# Mutating a minibinder against a Halorussus TumE family protein

A phenylalanine on a strand near the target's N-terminus offered its ring to the binder, with a proline and a second phenylalanine close by. The target was a toxin-antitoxin system TumE family protein from Halorussus. The starting design, a 92-residue minibinder, paired its first strand with that target strand and laid its second helix alongside, against a target helix bearing both hydrophobic residues and glutamates.

Target sequence: MNLENNPRFEFRDGSFVEVSVTRVPESQIHDLGIKYSFQFVNPDGTPVLRYDNAHGVHERHEGDGDGAPIEYEGNVEAHLERFFDEVEELRR

Starting binder: GYFYRIYQEVKDEDGDVKKYNLLFEIRKVPGEDKVVVIANEIDEDGNVTTKTYVIDNDEASFDELEKELKKEKPELFLYIFLLRIAWRRLRR

The two are predicted to dock like this:
């Protein structure tokens, strides 16, 4: 069985959050040695919210729009907690 | 009631997602201040062994469960962290 570190957190309505955290070589793009992506998706597969650092900056995307910079919470757990806080606000 | 499910991505040899295994489900016990955590263990052949935990709905009880899960399956740290996030969502 091949276990991936890419969990999917599913809400009762079929919407979900996908989380990816990957150790990558340290570089100017990923100076923390970590690449992450958190994405909240509607039940129909339409993206709603994403935090990532794929382009070397910590970004927040609404829907399929361009990223805007956000402050990194200092560690991936705290950053993921912030993401879930915003997801909860959007689901209200 | 509300419940949350945390899935593990399984990929084939080509790197495409083959399926999702349900690793954790968490829900409140109706009429009681307790939660049920269902934890699945999937072997190499795809056989599932299920453990069920019924704990008091308080921080000390969840901390003990989290400690046990991290001891048994340290490689699942991100999934276990998501389980704590799910638990926080179940609390009033």
């Amino acid at each position: 069985m091949n276990l991936e570190n890419n969990p999917r957190f599913e809400f009762r309505d079929g919407s979900f959050v996908e989380v990816s955290v990957t150790r990558v070589p340290e570089s100017q793009i990923h100076d923390l040695g970590i690449k992450y992506s958190f994405q909240f998706v509607n039940p129909d597969g339409t993206p709603v919210l994403r935090y990532d650092n794929a382009h070397g900056v910590h970004e927040r995307h609404e829907g399929d729009g361009d990223g805007a910079p956000i402050e990194y919470e200092g560690n991936v757990e705290a950053h993921l907690e912030r993401f879930f806080d915003e997801v909860e606000e959007l689901r209200r | 009631g509300y419940f949350y499910r945390i899935y593990q991505e399984v990929k084939d040899e080509d790197g495409d997602v083959k399926k999702y295994n349900l690793l954790f489900e968490i829900r409140k016990v109706p009429g009681e201040d307790k939660v049920v955590v269902i934890a699945n263990e999937i072997d190499e052949d795809g056989n599932v062994t299920t453990k069920t935990y019924v704990i008091d709905n308080d921080e000390a009880s969840f901390d003990e469960l989290e400690k046990e899960l991290k001891k048994e399956k340290p490689e699942l740290f991100l999934y276990i962290f998501l389980l704590r996030i799910a638990w926080r969502r179940l609390r009033r």

All structures and binding verdicts here came from computed interfaces, and none was tested at the bench. Each mutant was compared with its parent, the best design up to that point. Mutated residues always belonged to the binder, and the partners named for them belonged to the target.

## Glutamate 9 to arginine

Glu9, on the binder's first strand, rested against the target's Asn6, close to the like charge of Glu18. Changing it to arginine was predicted to strengthen binding, and this mutant became the parent.

Arg9 formed a salt bridge with Glu18, hydrogen-bonded to the backbone of Asn6 and Val19, and lay along Arg8. The likely explanation was that repulsion had become attraction, with the long side chain also reaching backbone groups that could accept hydrogen bonds.

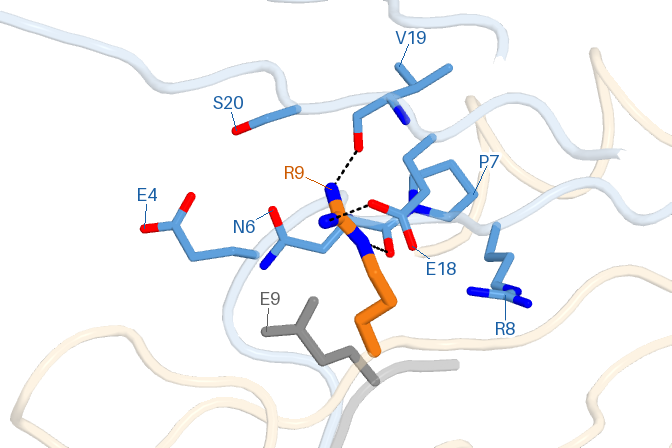
Glutamate 9 to arginine near the target's Asn6, Arg8, Glu18 and Val19, with the old side chain gray, the new one orange and target residues blue. In every panel, a dashed line is a polar contact in that particular model; the description keeps to bonds found in a majority of the models.

## Phenylalanine 81 to histidine

Phe81, on the second helix, touched the target's Glu77 and Leu80. With histidine there, predicted binding was essentially unchanged, and the parent was kept.

His81 still met Glu77 and gave up Leu80 for a hydrogen bond to the target's Glu81. The polar gain may have roughly repaid the hydrophobic loss.

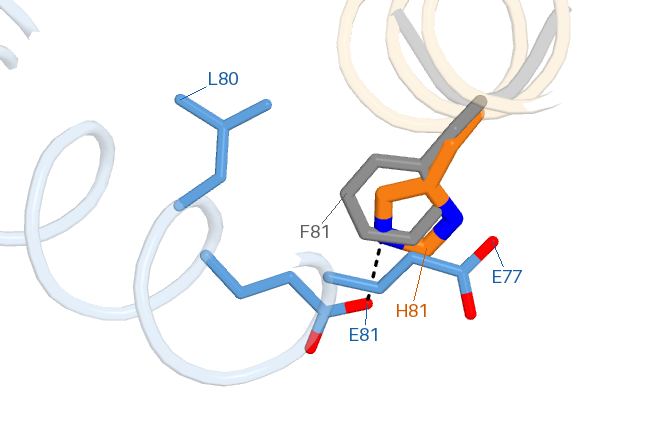
Phenylalanine 81 to histidine beside the target's Glu77, Leu80 and Glu81.

## Arginine 5 to phenylalanine, tyrosine 20 to asparagine, glutamate 75 to lysine

Arg5 paired through its backbone with the target's Glu10. Tyr20, on the second strand, lay against Arg8 and hydrogen-bonded to it, while the loop residue Glu75 grazed Asn5. Together, the three mutations were predicted to weaken binding greatly.

Phe5 kept the backbone pairing, but neither Asn20 nor Lys75 held a partner. The binder's Arg9 also lost its hydrogen bonds to the target backbone and sat near the like charge of Arg8. Removing the tyrosine may have unsettled this corner, although no mutation was tested alone.

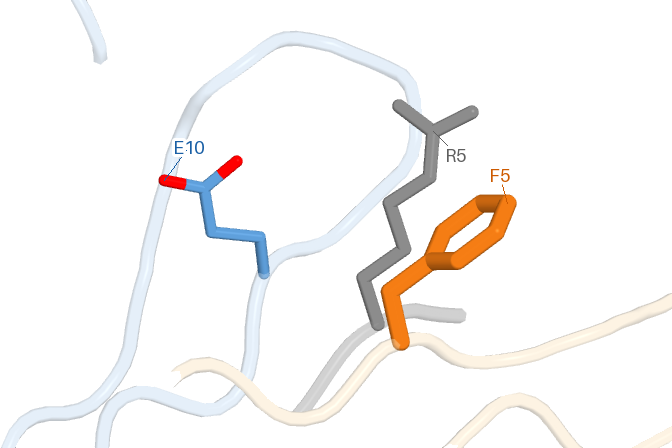
Arginine 5 to phenylalanine opposite the target's Glu10.

## Tyrosine 4 to phenylalanine, arginine 9 to glutamate, leucine 78 to phenylalanine

Tyr4 covered the target's Phe9 and Phe11, Arg9 held Glu18 and the nearby backbone, and Leu78, on the second helix, sat among Asn5, Pro7 and Val21. Predicted binding fell sharply for this mutant.

Phe4 retained both aromatic partners. Phe78 left Asn5 and Pro7, contacting Met1, Val19, Val21 and Leu80. Glu9 lost the salt bridge and again faced Glu18, which probably contributed, given the first mutant, though the bulkier residue at 78 may have added to the cost.

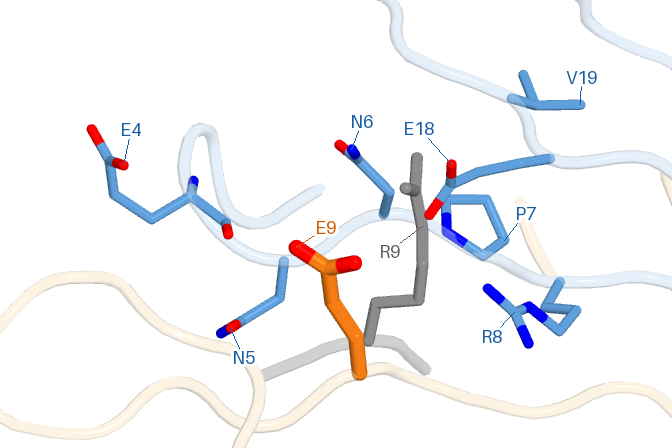
Arginine 9 to glutamate among the target's Asn6, Arg8, Glu18 and Val19.

## Lysine 18 to isoleucine

Lys18, on the binder's second strand, had no lasting contact with the target. Isoleucine was predicted to leave binding much as it was. It found no partner either, as suited a position outside the interface.

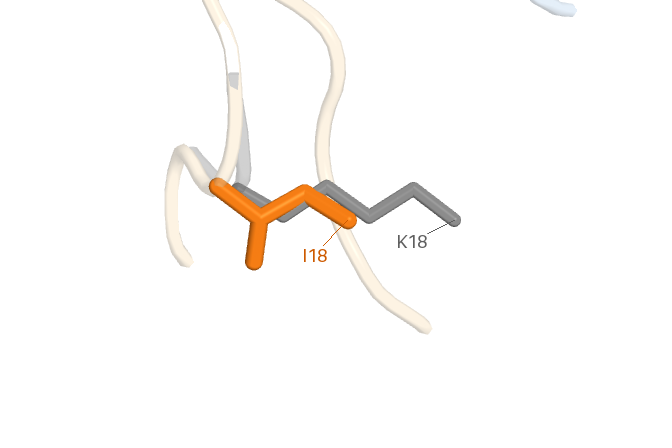
Lysine 18 to isoleucine, with no target residue close enough to draw.

## Phenylalanine 3 to leucine

Phe3, at the beginning of the first strand, leaned on the target's Arg12. The leucine mutant and the parent came out about level in predicted binding. Leu3 only brushed Glu10, Phe11 and Arg12, suggesting that the ring's contact with the arginine had been worth little.

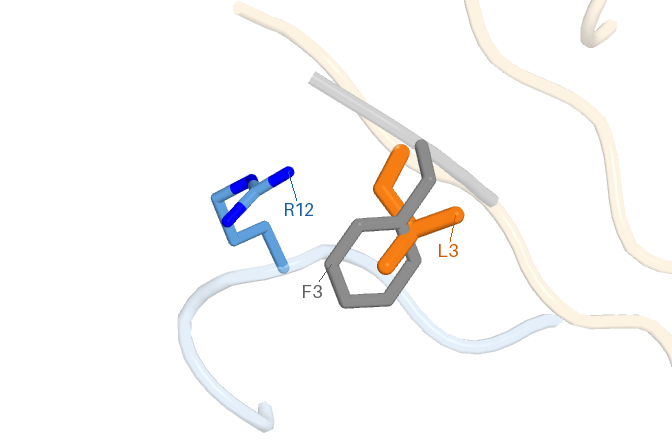
Phenylalanine 3 to leucine next to the target's Arg12.

## Isoleucine 6 to valine

Ile6, midway along the first strand, pressed against the target's Phe9. Shortening it to valine was predicted to weaken binding, so the parent stayed.

Val6 scarcely reached Arg8 and Phe9. Valine favors strands much as isoleucine does, so the probable cause was looser packing against the ring after the loss of a single carbon.

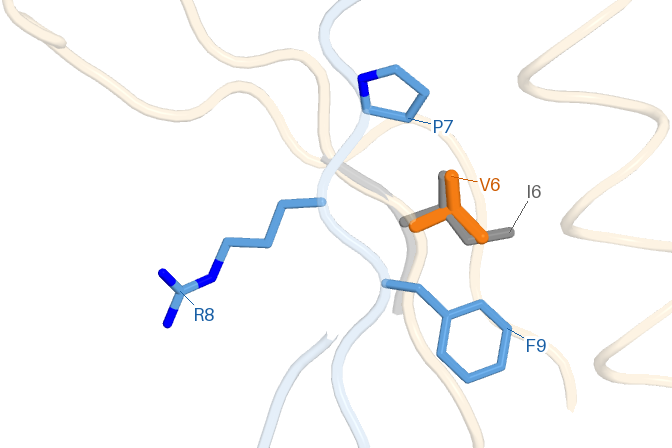
Isoleucine 6 to valine beside the target's Pro7, Arg8 and Phe9.

## Tyrosine 2 to phenylalanine, leucine 76 to arginine, leucine 78 to glutamate

Tyr2 touched the target's Arg12, the loop residue Leu76 had no regular partner, and Leu78 nestled against Asn5, Pro7 and Val21. The combination was predicted to weaken binding severely.

The binder could no longer be placed reliably, so no new contacts could be read. A carboxylate at 78, in a largely hydrophobic niche, was the chemical suspect, but the other mutations could not be cleared.

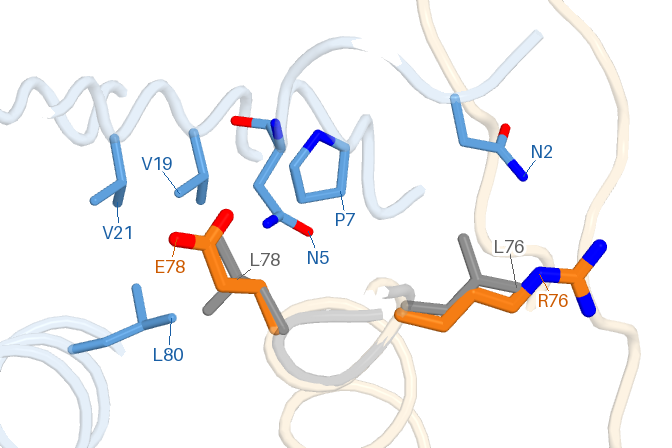
Leucine 78 to glutamate and leucine 76 to arginine, laid onto the parent's pose near the target's Asn5, Pro7, Val21 and Leu80.

## Phenylalanine 3 to glutamine

The parent's Phe3 still lay against the target's Arg12. Substituting glutamine made no appreciable difference to predicted binding. Gln3 just skimmed Arg12, and with both leucine and a polar amide tolerated, the position appeared peripheral.

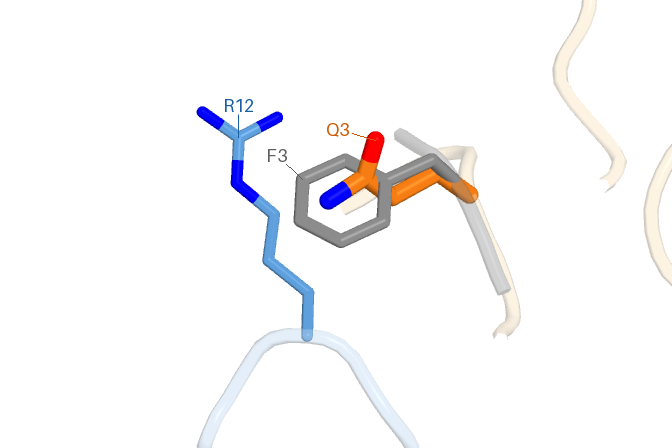
Phenylalanine 3 to glutamine next to the target's Arg12.

## Glutamate 75 to aspartate, arginine 88 to glutamine, arginine 92 to methionine

Glu75 lightly touched the target's Asn5. Toward the binder's C-terminus, Arg88 formed a salt bridge with Glu81, and Arg92 another with Glu88. This mutant was predicted to bind about as well as the parent and was not kept.

Asp75 grazed Met1, Leu3 and Asn5, while Gln88 and Met92 lost hold of the target. The binder's Arg89 picked up a salt bridge with Asp85. That may have compensated, or the lost pairs may have added little, as is common for exposed charges.

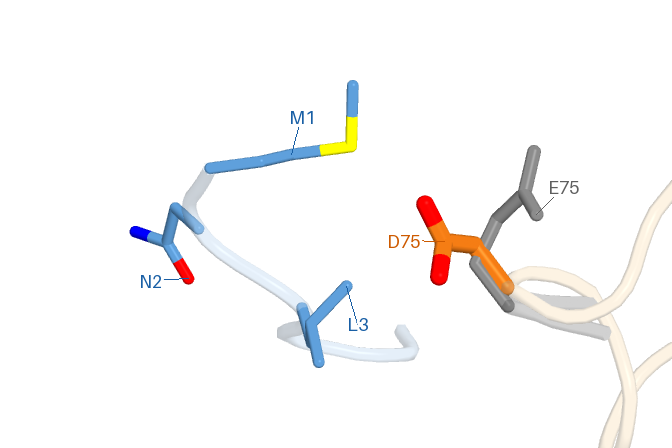
Glutamate 75 to aspartate near the target's Met1, Asn2 and Leu3.

## Isoleucine 6 to threonine

Ile6, in contact with the target's Phe9, was changed to threonine. Weaker binding was predicted.

Thr6 made only glancing contact with Pro7, Arg8 and Phe9, and the binder's Phe3 slipped off Arg12. Like valine, threonine seemed too short to cover the ring, and it brought a hydroxyl to a hydrophobic surface.

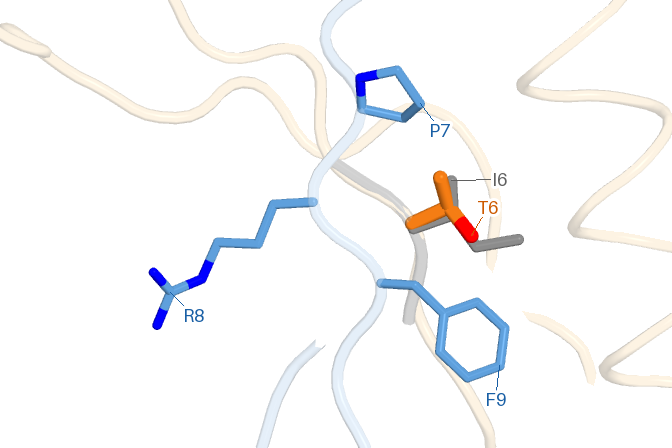
Isoleucine 6 to threonine beside the target's Pro7, Arg8 and Phe9.

## Phenylalanine 77 to tyrosine, phenylalanine 81 to histidine, arginine 89 to leucine

All three positions lay on the second helix. Phe77 touched the target's Asn5, and Phe81 its Glu77 and Leu80. Arg89 lay against Phe11 and Glu88, forming a salt bridge with the latter but sitting near the like charge of Arg91. The set was predicted to strengthen binding, and all three mutations passed into the new parent.

Tyr77 added a contact with the target's Glu77, His81 hydrogen-bonded to its Glu81, and Leu89 settled against Phe9 and Glu88. Extra hydrophobic cover for Phe9 and relief from Arg91 offered a plausible explanation. His81 had been neutral alone, however, and the other two were not separated, so the gain belonged to the combination.

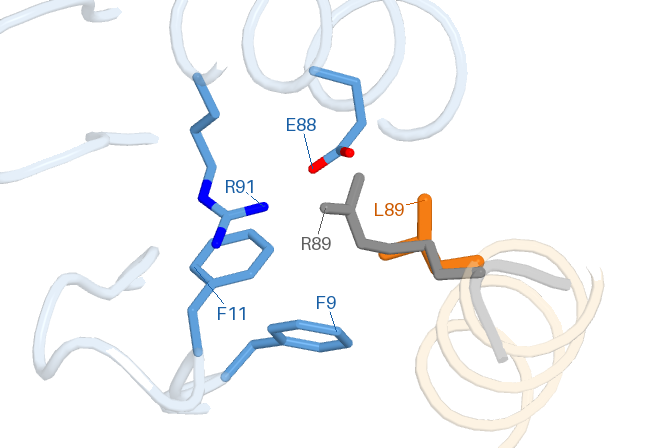
Arginine 89 to leucine among the target's Phe9, Phe11, Glu88 and Arg91.

## Glycine 1 to aspartate

Gly1, at the binder's N-terminus, was only just in touch with the target's Arg12. Aspartate left predicted binding where it stood. Asp1 remained a marginal neighbor and formed no salt bridge, perhaps because the chain end was too mobile.

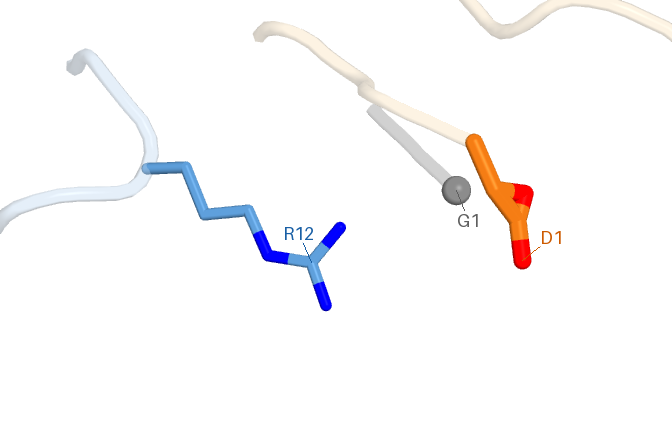
Glycine 1 to aspartate near the target's Arg12.

## Glutamate 75 to glycine

Glu75, in the loop before the second helix, brushed the target's Asn5. No real change in binding was predicted for glycine. Gly75 stayed at the fringe of Asn5, and the binder's Gln8 picked up contacts with Asn2 and Leu3. The glutamate side chain appeared dispensable.

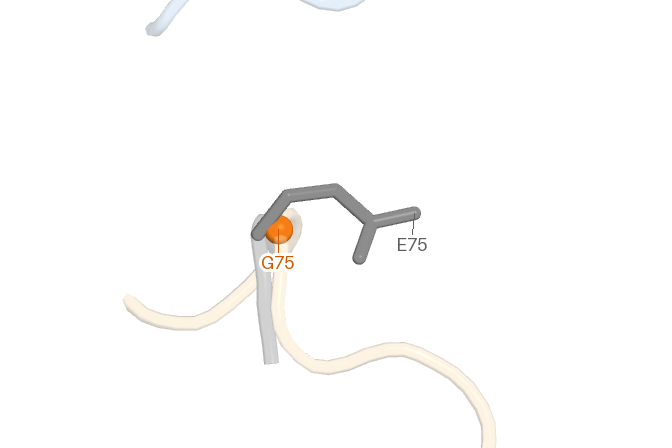
Glutamate 75 to glycine, with no target residue near enough to show.

## Tyrosine 4 to isoleucine, isoleucine 6 to glutamate, alanine 86 to valine

Tyr4 and Ile6 from the first strand and Ala86 from the second helix all converged on the target's Phe9, with Tyr4 also touching Phe11. A large loss of binding was predicted when they were changed together.

No dependable arrangement of the complex emerged. A charge at position 6 seemed a likely cause, since milder changes there had already been costly, but the other two mutations also altered the ring's surroundings.

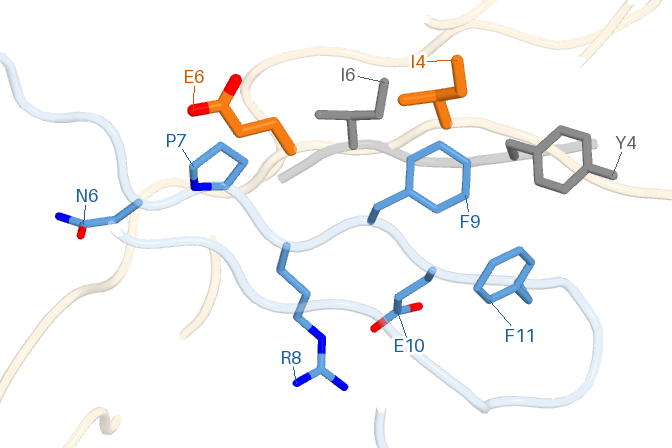
Tyrosine 4 to isoleucine and isoleucine 6 to glutamate, laid onto the parent's pose beside the target's Arg8, Phe9, Glu10 and Phe11.

## Leucine 76 to lysine

The loop residue Leu76 made no consistent contact with the target. Lysine proved neutral for predicted binding and likewise engaged nothing. This tolerance of a positive charge made Arg76 a less likely culprit in the earlier mutant that also carried Glu78.

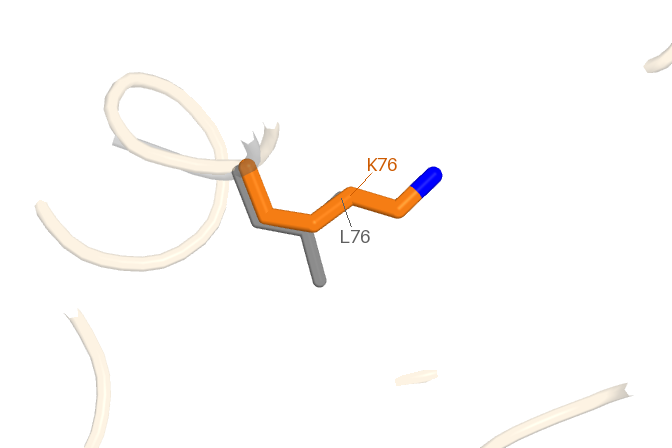
Leucine 76 to lysine, with no target residue within drawing distance.

## Glycine 1 to aspartate, glutamine 8 to asparagine, tyrosine 77 to serine

Gly1 grazed the target's Arg12 and Gln8 its Asn6, whereas Tyr77 rested more fully on Asn5 and Glu77. Predicted binding hardly moved, and the parent was retained.

Asp1 had no partner, Asn8 still brushed Asn6, and Ser77 kept only a faint contact with Glu77. The ring at 77 therefore seemed inessential, at least in this combination.

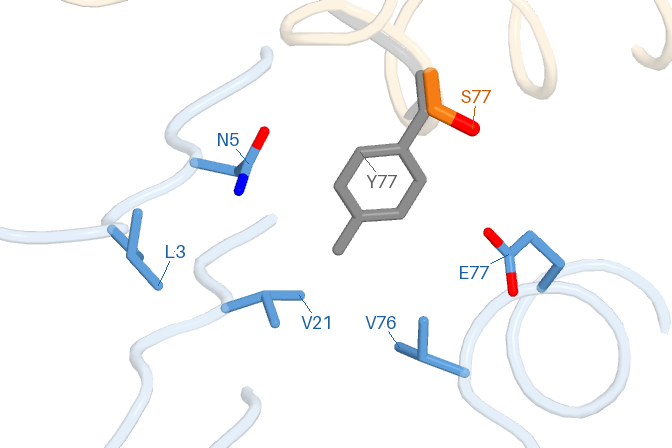
Tyrosine 77 to serine near the target's Asn5, Val76 and Glu77.

## Isoleucine 6 to leucine, glutamine 8 to serine, leucine 82 to tyrosine

Ile6 touched the target's Phe9, and Gln8 skimmed Asn6. Leu82, in the middle of the second helix, sat among Pro7, Phe9, Leu80 and Phe84. These mutations were predicted to weaken binding.

Leu6 kept Phe9, and Ser8 stayed marginal. Tyr82 hydrogen-bonded to Asn5 but lost Phe84, while the binder's Tyr4 came off Phe9 and its Leu78 off Pro7. The larger ring may have crowded its neighbors, although the altered branching at position 6 could also have mattered.

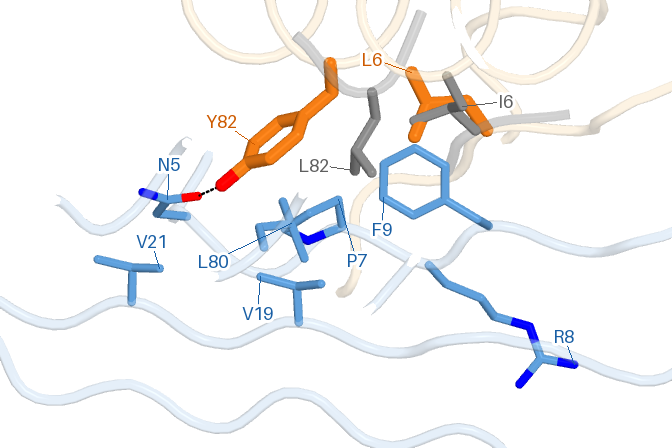
Leucine 82 to tyrosine and isoleucine 6 to leucine around the target's Asn5, Pro7, Phe9 and Leu80.

## Alanine 86 to valine

Ala86, on the second helix, touched the target's Phe9. Valine was predicted neither to strengthen nor to weaken binding appreciably, and it was not adopted.

Val86 kept Phe9. The binder's Leu89 gained Phe84, but its Tyr4 lost Phe11 and its Arg5 lost the backbone pairing with Glu10, changes that may have balanced out. This pointed to the mutations at 4 and 6 as the likelier trouble in the earlier mutant containing Val86.

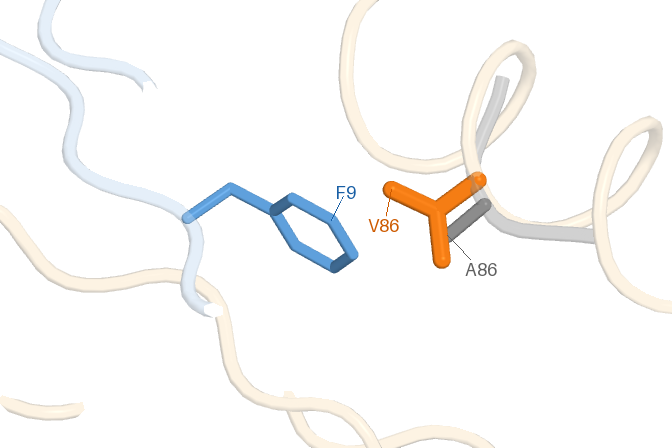
Alanine 86 to valine against the target's Phe9.

## The final design

The best design combined glutamate 9 to arginine with phenylalanine 77 to tyrosine, phenylalanine 81 to histidine and arginine 89 to leucine. Its interface was modelled with confidence, and it was predicted to bind far more strongly than the starting design.

Final binder: GYFYRIYQRVKDEDGDVKKYNLLFEIRKVPGEDKVVVIANEIDEDGNVTTKTYVIDNDEASFDELEKELKKEKPELYLYIHLLRIAWRLLRR

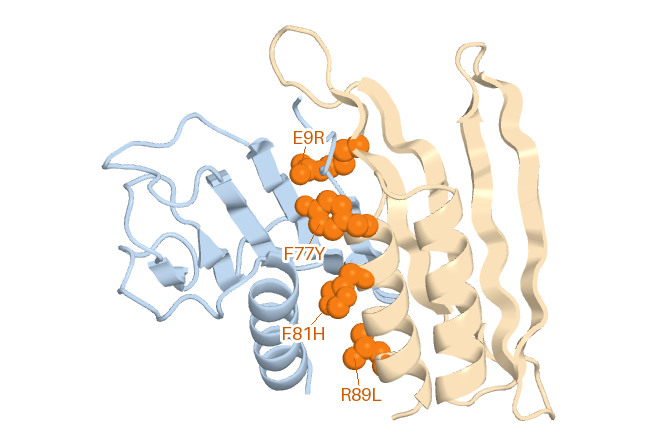
The final complex, with the target pale blue, the binder pale orange and the side chains that differ from the start as orange spheres.

## What this target wanted from a binder

The predictions favored a strand paired with the target's backbone at Asn6, Arg8 and Glu10, and a close hydrophobic shell around its Phe9. The binder built that shell from Tyr4, Ile6, Leu82, Ala86 and Leu89. Position 6 did best as isoleucine, with valine and threonine each costly alone, while 86 accepted alanine or valine. Leucines at 78 and 82 suited the patch formed by the target's Pro7, Val21, Leu80 and Phe84.

The clearest polar preference was arginine at binder position 9, pairing with the target's Glu18 and bonding to the nearby backbone. The binder's Tyr20, against Arg8, also looked worth keeping, on less direct evidence. Position 81 accepted phenylalanine or histidine. Positions 1, 3, 18 and 75 to 77 tolerated varied changes, and the salt bridges from 88 and 92 appeared optional.

The predictions argued against shrinking the side chain at 6 or placing an acid opposite the target's Glu18. They also disfavored mutants with a charge at 6 or 78, or an aromatic ring at 78 or 82, although each of those changes was seen only alongside others.